Student: The target is a pentapeptide repeat-containing protein from unclassified Candidatus Peregrinibacteria: MDVDAFIKFIETNDVLTGKFEFCRNEDLMDLDFVNKRFVDFELRGGDYASGSFINCTFDRVLFKDLTLVGVSFGNCDFIDCKLSNVESDFSLSNCRIGHFTTTQESF
The starting binder is a nanobody: QVQLVESGGGLVQAGGTLKLSCAASGSISSLDLMAWYRQAPGKQRELVASIESDGTTNYADSVKGRFTISKDNAENTLYLRMNSLKPEDTAVYYCKAFSITSSRAKSYWGQGTQVTVSS

Predicted starting complex, target first:
Amino acid sequence: MDVDAFIKFIETNDVLTGKFEFCRNEDLMDLDFVNKRFVDFELRGGDYASGSFINCTFDRVLFKDLTLVGVSFGNCDFIDCKLSNVESDFSLSNCRIGHFTTTQESF
Amino acid sequence: QVQLVESGGGLVQAGGTLKLSCAASGSISSLDLMAWYRQAPGKQRELVASIESDGTTNYADSVKGRFTISKDNAENTLYLRMNSLKPEDTAVYYCKAFSITSSRAKSYWGQGTQVTVSS
Repeated sequence: MDVDAFIKFIETNDVLTGKFEFCRNEDLMDLDFVNKRFVDFELRGGDYASGSFINCTFDRVLFKDLTLVGVSFGNCDFIDCKLSNVESDFSLSNCRIGHFTTTQESF
Repeated sequence: QVQLVESGGGLVQAGGTLKLSCAASGSISSLDLMAWYRQAPGKQRELVASIESDGTTNYADSVKGRFTISKDNAENTLYLRMNSLKPEDTAVYYCKAFSITSSRAKSYWGQGTQVTVSS
């Protein structure tokens, strides 16, 4: 999927659903996501380093084969999310983290 | 601040059994999930089995019924008991821990242990 099309999809919608796939090292760094509600959403691949998610909800979201190093989540809710093969080192502030379900790695 | 050390790998005949161990140390009170991954030459790293802090386990389809993940909370040691080993199980096996607190989430990896299954 084209990165510019993905960014435009995110920018033009407040409630986001679908499956999106990139190479693991695809440059999705320094992106800021504000007031988004991800529902039944699959994100596969990409390097999101130095980005942020502020006031976002993740409801049944799969993060797979991607990198979340140096990412910040502020005022976010996570409901039934799964992580699979994700390199993680991210910060959380005022987040609620629901019970994890995993057939693979979760957070 | 979390260290993971794998042991128990080696060479074994097909149909054999091995038990891998992963000793966790350091700031381990925040560990939420521990898992075994493996990577064969020329393949992507894949999840083998995971165990959550509440005891919930998951297995890759290719190992169900043959492998058992377990954790000794008193010794902070993760195990993988591998029965009915096949040449396809040959790989470097990695221990992974996932730590989550109210302010940070982080993955930790061991250095890996080689398992070789000969026909």
Where do they meet?

Tutor: Along the target's C-terminal stretch, from L83 onward, numbering each chain sequentially rather than by an antibody scheme. The binder's CDR3 pairs backbone to backbone with target S88, F90 and L92, while its I100 nestles against target L92, I97 and F100. All structures and outcomes here are computed predictions, not measurements.

Student: With the starting design as incumbent, would L33Q+F98R be predicted to outcompete it?

Tutor: No, it would plausibly lose by a wide margin. Binder L33 in CDR1 only grazes target T102, while F98 in CDR3 rests on target L83. The candidate has no reliable pose. Putting a charge against leucine may be costly, though either mutation could be responsible.

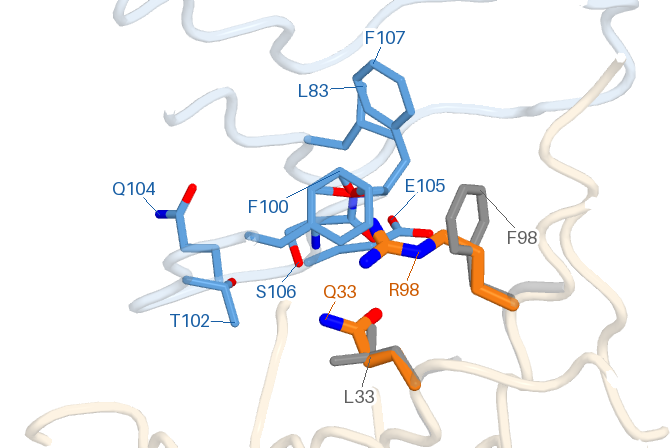
F98R+L33Q laid onto the incumbent's pose near target L83 and T102, with old side chains gray, new ones orange and target residues blue. Throughout, dashed lines are the polar contacts of just the one model drawn; the discussion ignores those that don't recur across predictions.

Student: Is L33F+R104S a predicted upgrade or downgrade?

Tutor: A large downgrade, with no dependable pose. Phenylalanine adds bulk at binder position 33, and serine cannot keep the salt bridge from R104 in CDR3 to target D89. That loss is a reasonable suspect.

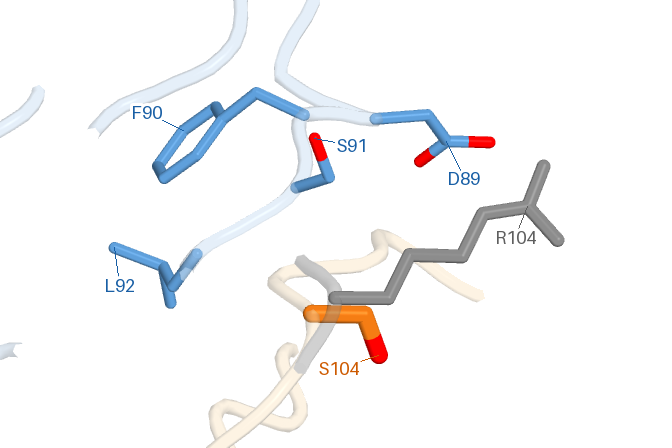
R104S beside target D89, F90, S91 and L92.

Student: Is modelled binding worse or better with S103R+R104N?

Tutor: Much worse. Binder S103 in CDR3 shares a backbone hydrogen bond with target L92, and neutral asparagine at 104 again gives up the charge facing target D89. An arginine one position earlier apparently cannot compensate, and the placement becomes uncertain.

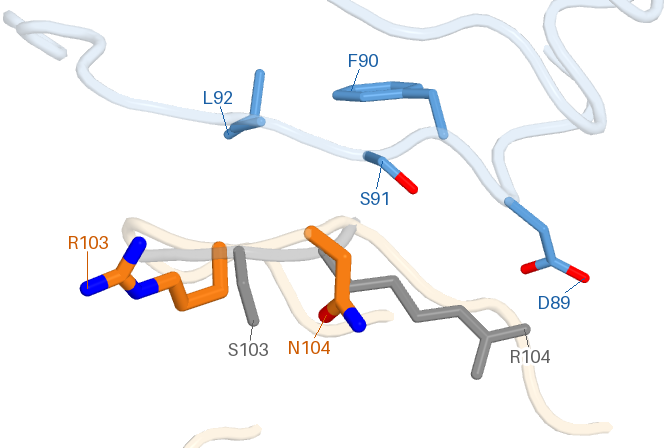
S103R+R104N near target D89 and L92.

Student: Does A105L+K106D improve predicted binding?

Tutor: No, it declines sharply. In CDR3, binder A105 lies against target F90 and bonds to its backbone, while K106 forms a salt bridge with target D89. No clear pose emerges. Leucine may crowd the paired strands, and aspartate would face a like charge.

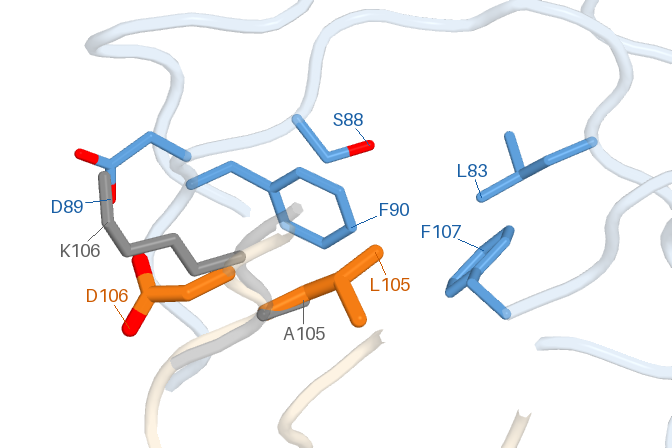
A105L+K106D laid onto the incumbent's pose near target D89 and F90.

Student: Would F98W+S102G be expected to beat the incumbent?

Tutor: No, it would probably fall far behind, and its pose is unresolved. Tryptophan may be too large where binder F98 meets target L83. Binder S102 only brushes target L92, but glycine there could loosen CDR3.

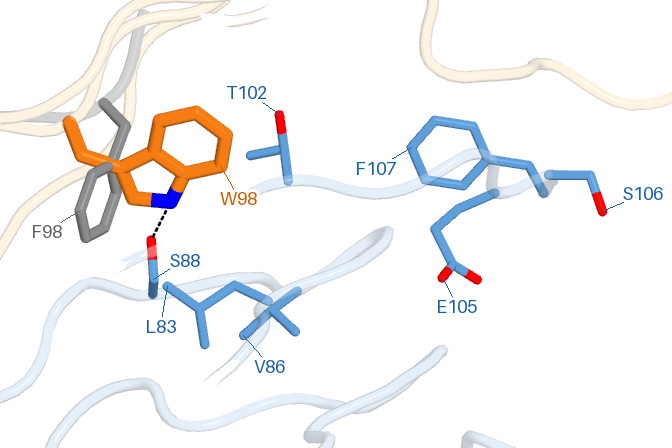
F98W near target L83, V86 and S88.

Student: Is N58L+S103W an upgrade or a downgrade in the predictions?

Tutor: A downgrade. Binder N58 in CDR2 hydrogen-bonds to the backbone of target T102, which leucine's side chain cannot do. Tryptophan adds bulk where binder S103 pairs with target L92. Without a trustworthy pose, the cause stays open.

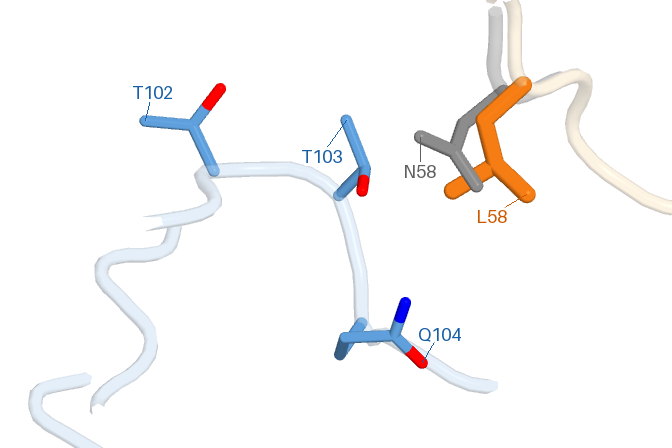
N58L near target T102, T103 and Q104.

Student: Is predicted binding worse or better with D32N+M34V?

Tutor: Better, so this candidate becomes the incumbent. Both positions are in CDR1. Binder D32 grazed target F100 and M34 had no steady contact; now N32 brushes target Q104 and V34 sits against it.

The pose also shifts. Binder framework residue R45 loses its hydrogen bond to target N85 but escapes the like charge of target R24, and binder L47 leaves target Q104. Less repulsion and a snugger CDR1 may explain the gain, though neither mutation can take sole credit.

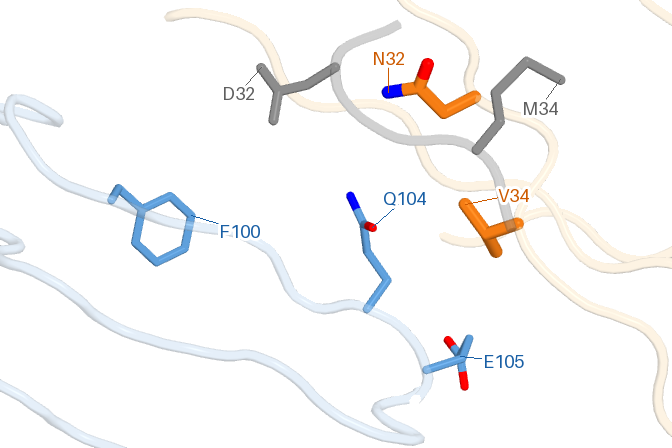
M34V+D32N near target F100, Q104 and E105.

Student: Against this new incumbent, does F98I+A105Y improve modelled binding?

Tutor: No, it drops steeply, leaving no credible pose. Binder F98 touches target L83, S88 and Q104 in the incumbent, a span isoleucine may not cover. Tyrosine is also far larger than binder A105, which lies against target F90.

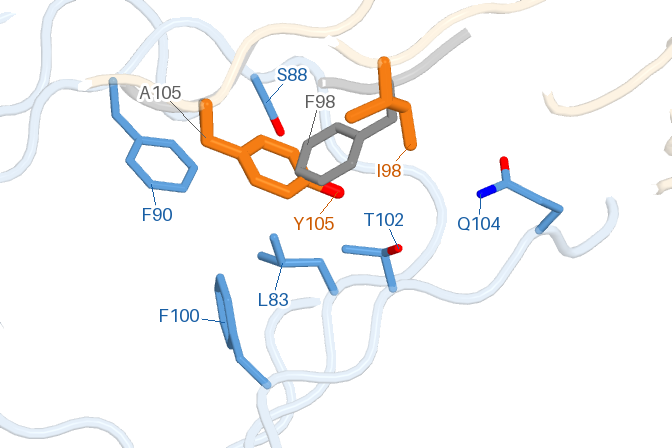
A105Y+F98I near target L83, S88, F90 and Q104.

Student: Would N58T+K106L plausibly outcompete the incumbent?

Tutor: No, it is predicted to lose heavily, with no settled placement. Binder N58 now only skims target E105, so the likelier cause is at 106, where leucine cannot replace lysine's salt bridge to target D89.

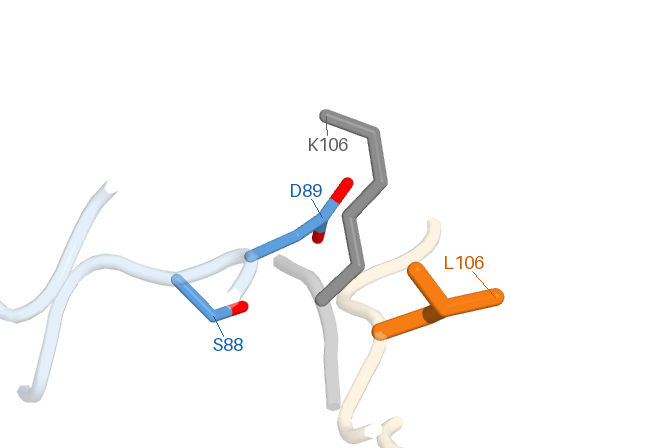
K106L beside target S88 and D89.

Student: Is S50V+S103D an expected upgrade or downgrade?

Tutor: A large upgrade, and it takes over as incumbent. In CDR2, binder S50 touched target E105; valine keeps that contact and adds target F107, a suitable partner for a nonpolar side chain. Binder D103 retains the backbone bond to target L92.

Elsewhere, binder N32 gains a hydrogen bond to target Q104 and Y37 gains one to the backbone of target N85, while binder S107 loses its bond to the backbone of target V86. A better seat for the target's tail is a plausible explanation, but the aspartate may contribute too.

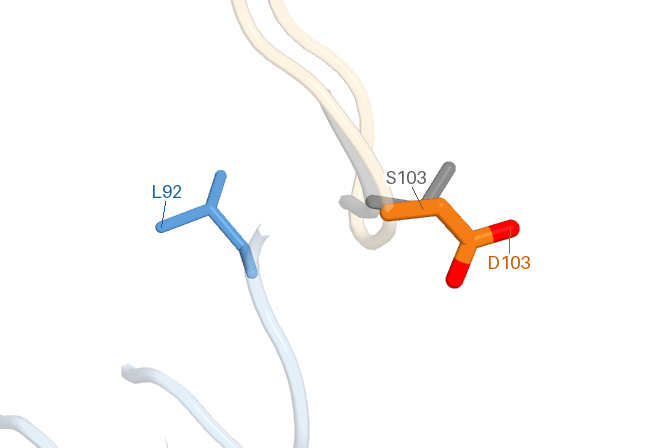
S103D beside target L92.

Student: Building on that incumbent, is computed binding worse or better with Y59R+T101L?

Tutor: Worse. At binder position 59 in CDR2, arginine brushes target F107 just as tyrosine did. In CDR3, binder T101 lightly touched target L92 and I97, and leucine keeps only the former. Such marginal contacts do little to explain the decline.

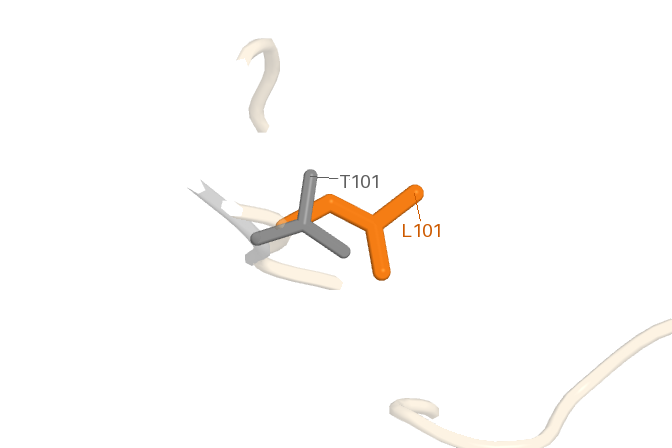
T101L, with no target residue close enough to be drawn.

Student: Does A35N+Y59L improve predicted binding?

Tutor: No, it declines greatly. Binder position 35 in CDR1 still touches target E105, and position 59 still grazes target F107. However, binder N32 loses its hydrogen bond to target Q104, V34 comes away from target E105, and F98 from target Q104. The larger asparagine may displace the tail, although losing binder Y59 could also matter.

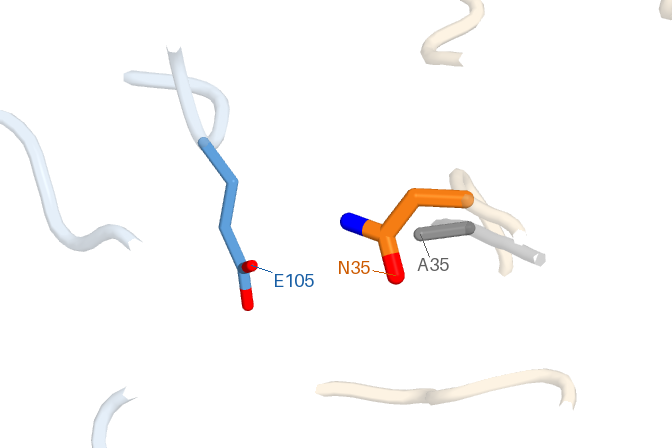
A35N beside target E105.

Student: Would D103M+A105I be predicted to outcompete the incumbent?

Tutor: No, it would plausibly lose by a long way. Both positions keep their backbone bonds, binder I105 reaches beyond target F90 to L92 and F100, and binder R45 gains a salt bridge with target E87. Yet binder I100 loses target L92 and I97, and N32 loses its bond to target Q104. The new isoleucine may crowd out binder I100, so added contacts need not mean a better fit.

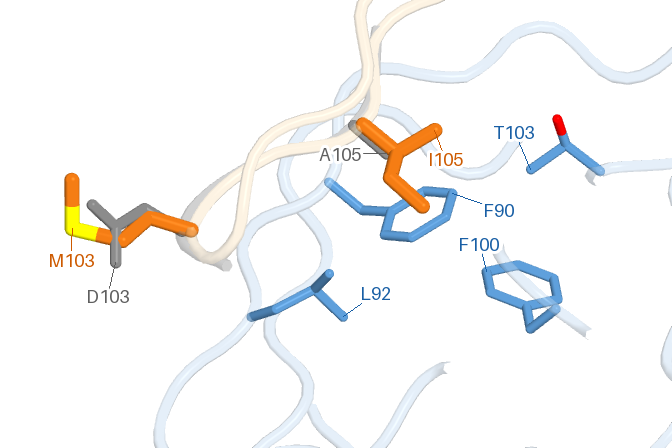
A105I+D103M near target F90, L92 and F100.

Student: Is F98R+D103S a modelled upgrade or downgrade?

Tutor: A large downgrade, with no convincing pose. Serine at binder position 103 supported the backbone bond to target L92 in earlier incumbents. Suspicion therefore falls mainly on arginine replacing the binder ring that lies against target L83 and Q104.

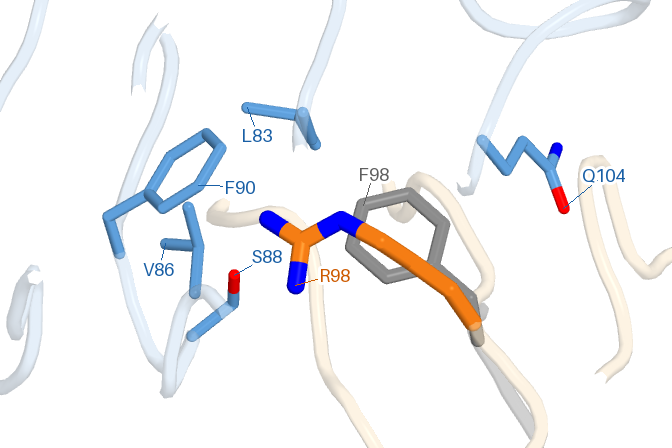
F98R laid onto the incumbent's pose near target L83 and Q104.

Student: Is expected binding worse or better with N32H+R104T?

Tutor: Far worse, and the placement is unclear. Histidine may not reproduce binder N32's hydrogen bond to target Q104. Threonine, like serine and asparagine at binder position 104, lacks the charge to pair with target D89.

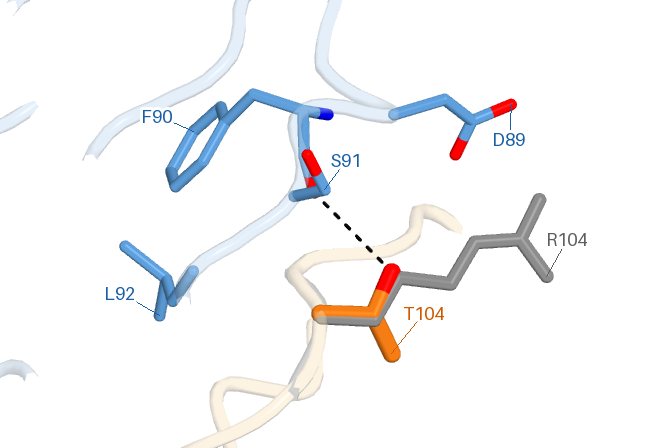
R104T beside target D89, F90, S91 and L92.

Student: Does S53V+S107N improve binding in the predictions?

Tutor: No, it falls markedly. Binder S53 in CDR2 hydrogen-bonds to the backbone of target T101, whereas valine merely skims target T101 and Q104. In CDR3, binder N107 keeps serine's bonds to target S88 and adds side-chain packing there. The missing hydroxyl at 53 looks the likelier cause, though it is not tested alone.

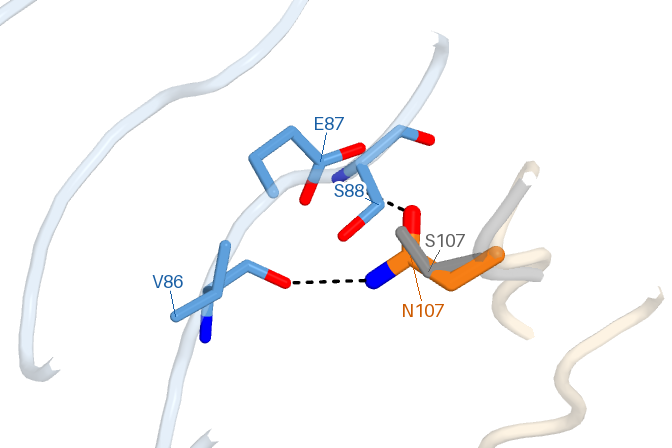
S107N beside target V86, E87 and S88.

Student: Which design comes out best overall?

Tutor: The one carrying D32N+M34V+S50V+S103D, which has a confidently modelled interface and is predicted to bind far better than the start: QVQLVESGGGLVQAGGTLKLSCAASGSISSLNLVAWYRQAPGKQRELVAVIESDGTTNYADSVKGRFTISKDNAENTLYLRMNSLKPEDTAVYYCKAFSITSDRAKSYWGQGTQVTVSS

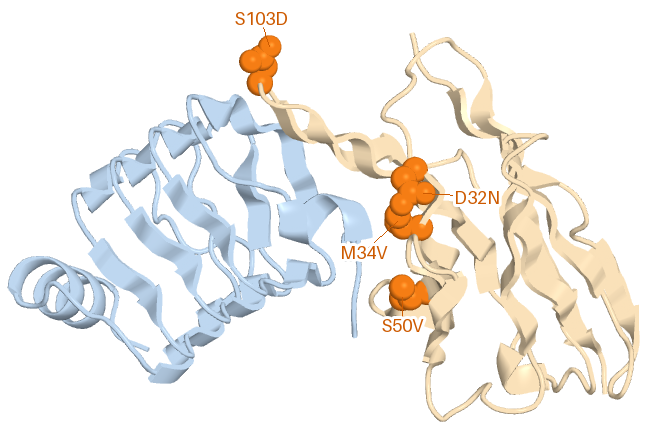
The final complex, with the target pale blue, the binder pale orange and side chains that differ from the start as orange spheres.

Student: What does this target want from a binder?

Tutor: The predictions favor a CDR3 that pairs with the backbone of target S88, F90 and L92 through binder S107, A105 and D103. They favor positive charges at binder 104 and 106 for target D89, phenylalanine at 98 for target L83, and a small residue at 105, leaving binder I100 room against target L92, I97 and F100.

They also favor a cradle for the target's tail. Compact binder V34, A35 and V50 surround target E105, which gets a salt bridge from binder K96 and a hydrogen bond from Y37. Binder L47, V50, N58 and A60 meet target F107, while polar binder N32 and S53 bond to target Q104 and the backbone of T101.

They disfavor removing the charges facing target D89, replacing binder F98, enlarging binder A35 or A105, and losing the hydroxyl of binder S53. Since every candidate changes two positions, each of these preferences remains an inference.